# Shaping a nanobody against a cyclic nucleotide-binding domain

The target is a cyclic nucleotide-binding domain-containing protein from the bacterial FCB group, and the sequence may cover just one domain. The binding site spans a helical stretch near its N-terminus and the neighboring strands.

Target sequence: MFQRLLPRRSLEILKICRPRSFSDREVLFEFGHKSTEMHILLSGALGVNATDGTRIAELFPITSVGEMGVIAGEPRTATVVAHNRASVFDLSKIKLEVLLKKYPDIGFLIYRNVIGLLSERLNNTN

Starting nanobody: QVQLQESGGGLVQAGGSLRLSCAASGSISSDAIVGWYRQAPGKQREFVAISYRGESLYAGSVKGRFTISRDNAKNTVYLQMNSLEPEDTAVYYCNVIQSHSAYWGQGTQVTVSA

Modelled complex:
């Protein structure tokens, strides 16, 4: 994720992040709720559940989650739950929007990452 | 797996200085993101300083007073804290982010008396 950015840009993202921990089975966010922040998973694992409780994905460090709703301005499209103790960096939508106005190149790379993730998921769900 | 151990905390009078160390049990990549965070009683853990590929950033409240550095030969990250204020009182945590893993230390207490 950070390897495609100049070092200064990576630090600008991290500067506005807040560290948080989640206990095993703790919910990060629920389907249909407002997207007010995204997360960067640092340790542990996250489960992504459909509305019927079906596990549709498992996420491992280091990766982002919840970026689609934050960037697109849409409600959460899944429920995300911590497996074991998970450590994340939280990145608020408001702070991210301010950062993206100052550094539009960060926005371009985030969008490219999102498009790549969606393409990978479509190819892997045969 | 890397374990991080902070040291160098303690009690100091306002205006004083401390140097925190964060020793790693394993190799820290030269490409790792290294950082310091702090948590005062009843508050959330907050950003203090981070460094990545020769660049460093600081929280506004510590800019000009604190300096993050690292010694790759010793697998150690430092935080030099000068002109300490009572508001700097907190547990200080070291953080290292590498390709596939992130690590936190257990913290070292810094107490700044008036």
């Amino acid at each position: 994720m950070f390897q495609r950015l100049l070092p200064r840009r990576s630090l600008e993202i991290l500067k506005i992040c807040r560290p948080r921990s989640f206990s095993d089975r703790e919910v990060l966010f629920e389907f249909g709720h407002k997207s007010t922040e995204m997360h960067i998973l640092l340790s542990g694992a996250l489960g992504v559940n459909a509305t019927d409780g079906t596990r549709i994905a498992e996420l491992f460090p280091i990766t982002s989650v919840g970026e689609m709703g934050v960037i697109a301005g849409e409600p959460r499209t899944a429920t995300v739950v911590a497996h074991n103790r998970a450590s994340v960096f939280d990145l608020s939508k408001i702070k991210l929007e301010v950062l993206l106005k100052k550094y539009p190149d960060i926005g371009f790379l985030i969008y490219r990452n999102v498009i790549g993730l969606l393409s990978e998921r479509l190819n892997n769900t045969n | 797996q890397v374990q991080l151990q902070e040291s160098g905390g303690g009690l100091v009078q306002a205006g004083g200085s401390l140097r925190l160390s964060c020793a790693a049990s394993g190799s820290i990549s030269s490409d790792a993101i290294v950082g310091w965070y702090r948590q005062a009683p009843g508050k959330q853990r907050e950003f203090v300083a981070i460094s990545y590929r020769g660049e460093s950033l600081y929280a506004g409240s510590v800019k000009g007073r604190f300096t993050i550095s690292r010694d790759n030969a010793k697998n150690t990250v430092y935080l030099q804290m000068n002109s300490l204020e009572p508001e700097d009182t907190a547990v200080y945590y070291c953080n290292v982010i590498q390709s596939h893993s992130a690590y936190w230390g257990q913290g070292t207490q810094v107490t700044v008396s008036a």

All structures and binding effects here are inferred by computation, not measured. Residues are numbered sequentially along each chain, without an antibody scheme.

The nanobody's CDR2 lies along the target's helical stretch, from Pro7 to Lys15. Its framework and CDR3 cover the target's Pro19, Leu42 and Phe89. Each variant is compared with the parent sequence, meaning the best design so far, and every replacement is in the nanobody.

## 1. Leu57→Asn and Ala102→Val

When Leu57→Asn and Ala102→Val are introduced, the predicted complex is far weaker. In the parent, CDR2's Leu57 rests against the target's Arg8, Leu11, Glu12 and Lys15, while CDR3's Ala102 meets its Leu42. Asparagine is more polar and valine bulkier. Either could be responsible, and the variant has no reliable pose to examine.

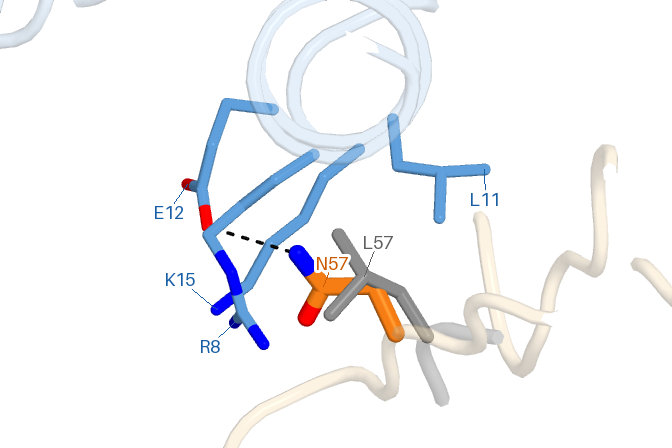
Leu57→Asn beside the target's Arg8, Leu11, Glu12 and Lys15, with the old side chain gray, the new one orange and target residues blue. Dashes in these pictures mark polar contacts in a single prediction; a bond that most other predictions lack is treated as absent in the text.

## 2. Tyr52→Asp

Tyr52→Asp is predicted to impair binding severely. CDR2's Tyr52 covers the target's Pro7, Ser10 and Leu11, and with aspartate the nanobody cannot be placed confidently. A plausible reason is the cost of stripping water from a carboxylate on this largely nonpolar patch.

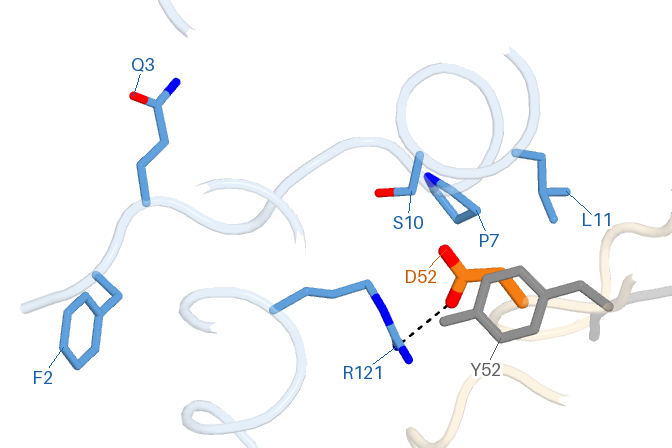
Tyr52→Asp with the target's Phe2, Gln3, Pro7, Ser10, Leu11 and Arg121.

## 3. Tyr58→Phe

Tyr58→Phe has essentially no expected effect on affinity. Either ring at this CDR2 position only grazes the target's Lys15, so the hydroxyl appears to contribute little. The parent keeps tyrosine.

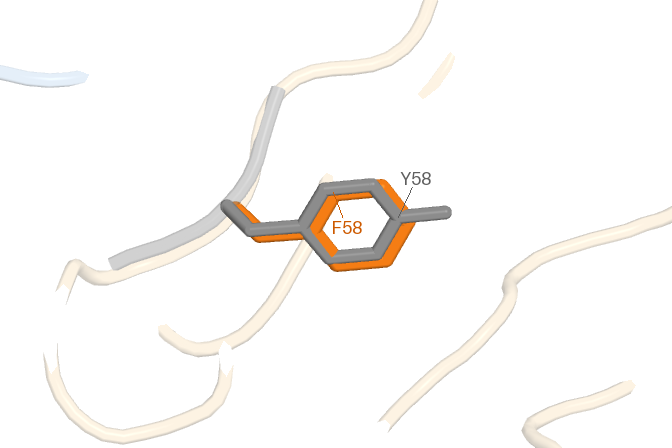
Tyr58→Phe, with no target residue near enough to be drawn.

## 4. Ser101→Val and Ala102→Phe

Relative to the parent sequence, Ser101→Val with Ala102→Phe seems to disfavor the modelled complex. In the parent's CDR3, Ser101 brushes the target's Leu42 and Ile62, and Ala102 sits against Leu42. Larger hydrophobic groups might suit such neighbors, but only if there is room. Crowding is possible, though the uncertain pose cannot confirm it.

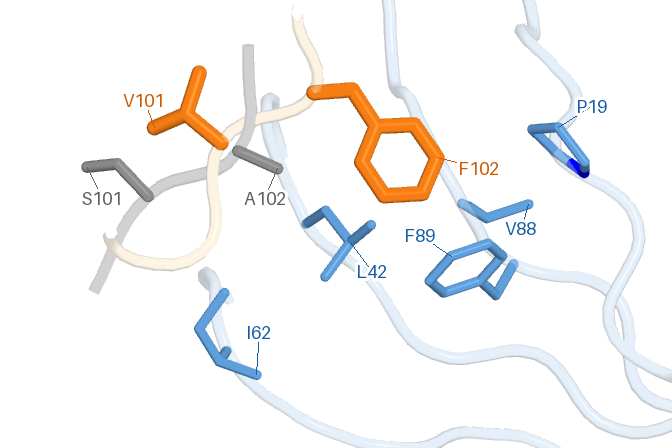
Ser101→Val and Ala102→Phe with the target's Pro19, Leu42, Ile62, Val88 and Phe89.

## 5. Leu57→Gly and Asn95→Asp

According to the prediction, Leu57→Gly with Asn95→Asp makes the nanobody worse at holding the target. Glycine removes the side chain lying over the target's Leu11 and Lys15. Aspartate puts a charge in CDR3, where Asn95 lightly touches the target's Phe89. No dependable pose emerges, and the two effects cannot be separated.

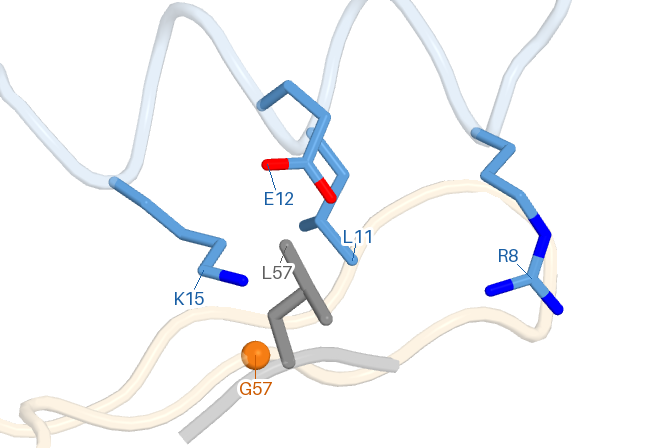
Leu57→Gly with the target's Arg8, Leu11, Glu12 and Lys15.

## 6. Glu55→Ser and Ile97→Val

The complex bearing Glu55→Ser and Ile97→Val is expected to be far looser than the parent's, and its geometry is unresolved. CDR2's Glu55 lies against the target's Pro7 and forms a salt bridge with Arg8, while CDR3's Ile97 contacts the target's Phe89. Both replacements shorten a contacting side chain, and serine also drops the charge. Either loss may matter.

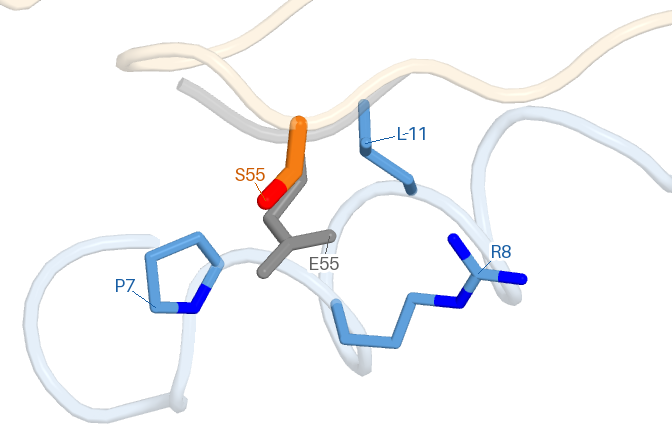
Glu55→Ser, overlaid on the parent's pose, with the target's Pro7, Arg8 and Leu11.

## 7. Tyr52→Leu and Leu57→Pro

With Tyr52→Leu and Leu57→Pro, the computed complex is weaker and has no trustworthy pose. Both original residues contact the target's Leu11. Leucine stays nonpolar but lacks a flat ring, while proline restricts the backbone and removes a hydrogen-bond donor. Either may disturb how CDR2 fits the helix.

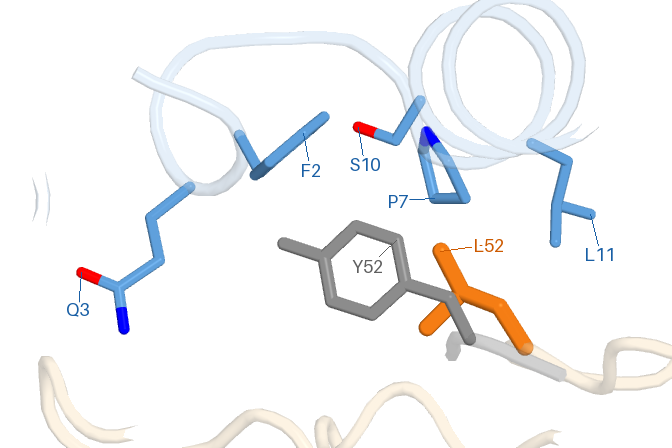
Tyr52→Leu with the target's Phe2, Gln3, Pro7, Ser10 and Leu11.

## 8. Ser51→Thr and Ala102→Ile

Ser51→Thr with Ala102→Ile is predicted to impair binding. CDR2's Ser51 only skims the target's Leu11, whereas Ala102 directly contacts its Leu42. The variant's placement is uncertain. Valine, phenylalanine and isoleucine at 102 all accompany a predicted loss, suggesting limited space, although none is tested alone.

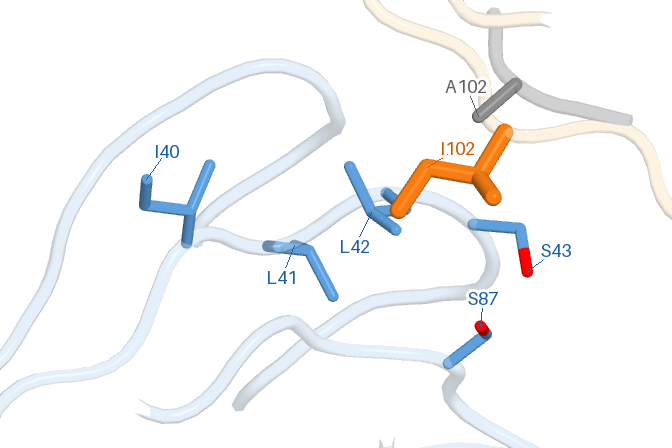
Ala102→Ile, overlaid on the parent's pose, with the target's Ile40, Leu41, Leu42, Ser43 and Ser87.

## 9. Tyr52→Ser and Leu57→Gln

For Tyr52→Ser with Leu57→Gln, little effect on affinity is expected. Ser52 retains only a faint contact with the target's Leu11. Gln57 lies against the target's Leu11 and Lys15 and hydrogen-bonds to Glu12 and Lys15. Elsewhere, the nanobody's Ile50 gains the target's Lys15, while Ile33 loses its Phe2.

The new hydrogen bonds may offset the lost packing, so a ring at 52 is not indispensable in this combination. The parent is unchanged.

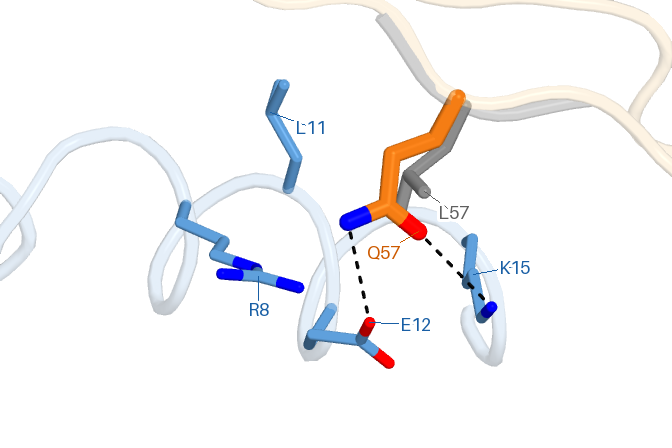
Leu57→Gln with the target's Arg8, Leu11, Glu12 and Lys15.

## 10. Glu55→Lys

Relative to the parent sequence, Glu55→Lys seems to strongly disfavor the modelled complex. The charge reversal swaps a salt-bridge partner of the target's Arg8 for another cation. Repulsion is the natural inference, although no reliable pose shows it.

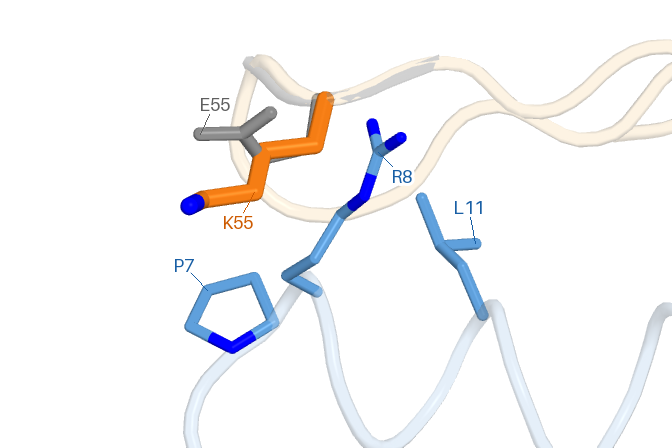
Glu55→Lys, overlaid on the parent's pose, with the target's Pro7, Arg8 and Leu11.

## 11. Leu57→Glu

According to the prediction, Leu57→Glu makes the nanobody better at holding the target. Like leucine, glutamate lies against the target's Arg8, Leu11 and Lys15, but it adds salt bridges to both basic residues. These apparently outweigh the nearby negative charge of the target's Glu12 and the loss of the nanobody's Ile33 contact with Phe2. This variant becomes the parent sequence.

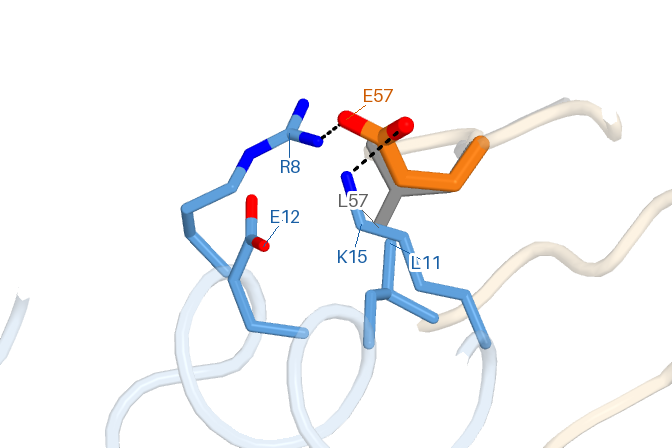
Leu57→Glu with the target's Arg8, Leu11, Glu12 and Lys15.

## 12. Glu57→Ile

The complex bearing Glu57→Ile is expected to be about as tight as the parent's. Isoleucine gives up both salt bridges, but still covers the target's Leu11 and Lys15 and avoids the like charge at Glu12. The nanobody's Ile33 and Glu55 also regain the target's Phe2 and Pro7, respectively. Nonpolar fit thus seems able to substitute for charge pairing here. The parent retains Glu57.

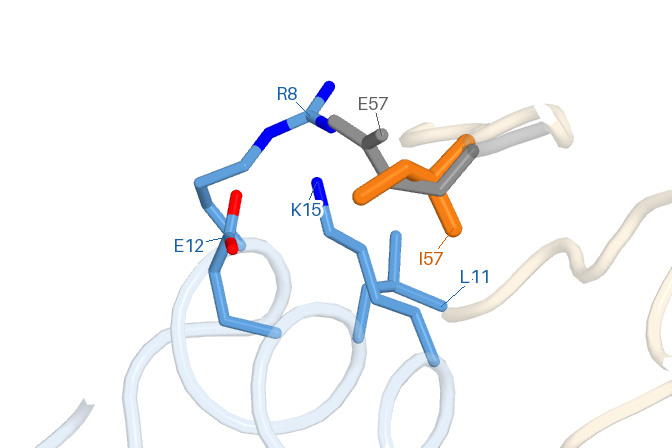
Glu57→Ile with the target's Arg8, Leu11, Glu12 and Lys15.

## 13. Ser101→Gln

When Ser101→Gln is introduced, the predicted complex is far weaker, with no well-defined pose. Ser101 makes only marginal contact with the target's Ile62, so lost contacts hardly explain the result. A longer side chain may crowd this edge or alter the CDR3 loop.

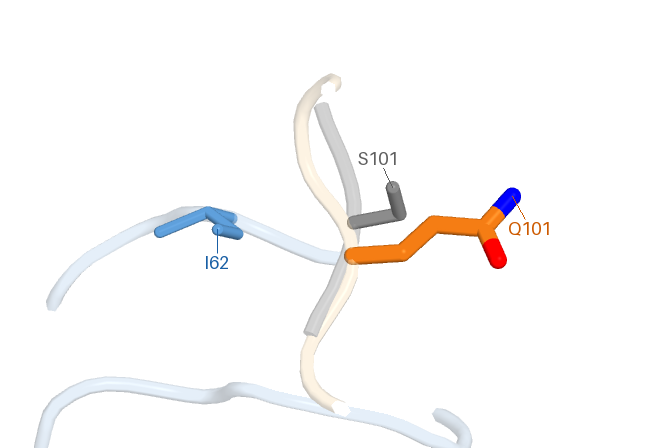
Ser101→Gln with the target's Ile62.

## 14. Ser51→Phe and Ser99→Thr

Ser51→Phe with Ser99→Thr is predicted to improve binding. Before and after, position 51 in CDR2 just grazes the target's Leu11, and position 99 in CDR3 its Ile62. The nanobody's Ile97 newly reaches the target's Leu42, hinting at a small loop adjustment, but the contacts do not clearly explain the gain. Neither replacement can be credited alone, and both enter the parent sequence.

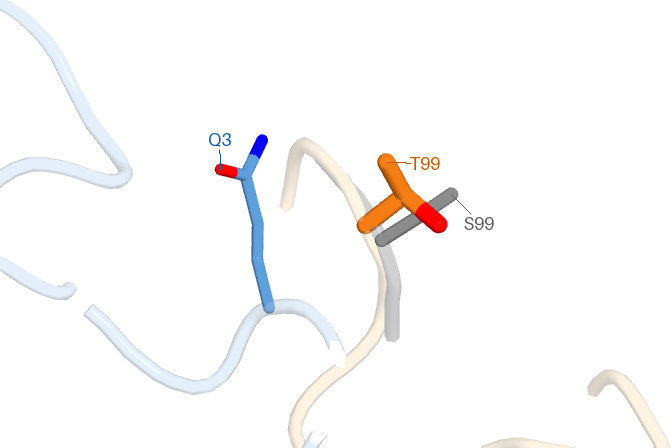
Ser99→Thr with the target's Gln3.

## 15. Tyr52→Phe and Glu57→Ile

The expected effect of Tyr52→Phe with Glu57→Ile on affinity is beneficial. Phe52 keeps the target's Pro7, Ser10 and Leu11 and adds Gln3. Ile57 gives up the salt bridges but still covers the target's Leu11 and Lys15. The nanobody's Arg53 gains a hydrogen bond to the backbone of the target's Gln3, and Ile33 recovers Phe2. Meanwhile, Glu55 loses packing against the target's Arg8, and Ile97 against Leu42.

Removing the hydroxyl may let the ring settle better on the helix. Ile57 alone makes little predicted difference in an earlier parent, but Phe52 is never isolated, so the gain belongs to the pair. Both are carried forward.

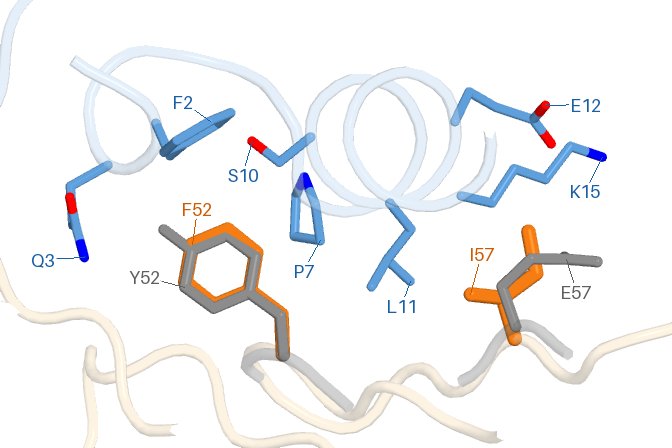
Tyr52→Phe and Glu57→Ile with the target's Phe2, Gln3, Pro7, Ser10, Leu11, Glu12 and Lys15.

## 16. Ile50→Ala

Relative to the parent sequence, Ile50→Ala seems to favor the modelled complex. CDR2's Ile50 rests on the target's Leu11 and Leu14, whereas alanine scarcely reaches Leu11. However, the nanobody's Ile57 now contacts the target's Glu12, and Ile97 its Leu14. Removing bulk may allow the surrounding residues to seat more closely. The replacement is kept.

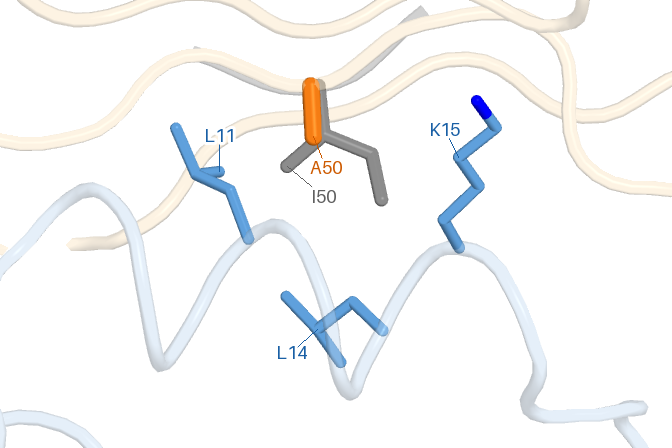
Ile50→Ala with the target's Leu11, Leu14 and Lys15.

## What the target asks of a binder

The best design carries Ile50→Ala, Ser51→Phe, Tyr52→Phe, Leu57→Ile and Ser99→Thr. It is predicted to bind far better than the starting nanobody, with a confidently modelled interface.

Final sequence: QVQLQESGGGLVQAGGSLRLSCAASGSISSDAIVGWYRQAPGKQREFVAAFFRGESIYAGSVKGRFTISRDNAKNTVYLQMNSLEPEDTAVYYCNVIQTHSAYWGQGTQVTVSA

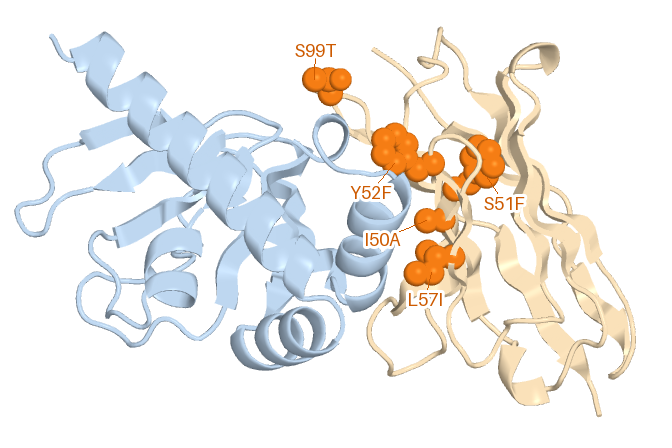
The whole final complex, with the target pale blue, the nanobody pale orange and side chains that differ from the start as orange spheres.

The predictions favor a largely nonpolar CDR2 surface over the target's Pro7, Leu11 and Lys15. Phenylalanine suits nanobody position 52, with a small residue at 50. Position 57 accepts either isoleucine for packing or glutamate for pairing with the target's Arg8 and Lys15. Phe51 and Thr99 are favored together, for unclear reasons.

Around this core, the nanobody's Ile33 and Phe47 share the target's Leu14, while Tyr37 and Trp104 cover its Pro19 and Phe89. These hydrophobic side chains are never varied, so their support is structural only. The nanobody's Ile97 contacts the target's Leu14 and Phe89, and joins Asp31 and Arg53 in hydrogen bonds to its Gln3.

The predictions argue against aspartate at nanobody position 52, lysine at 55 near the target's Arg8, and glutamine at 101. More tentatively, since the evidence comes from paired replacements, they favor keeping Ala102 small and avoiding asparagine, glycine or proline at 57.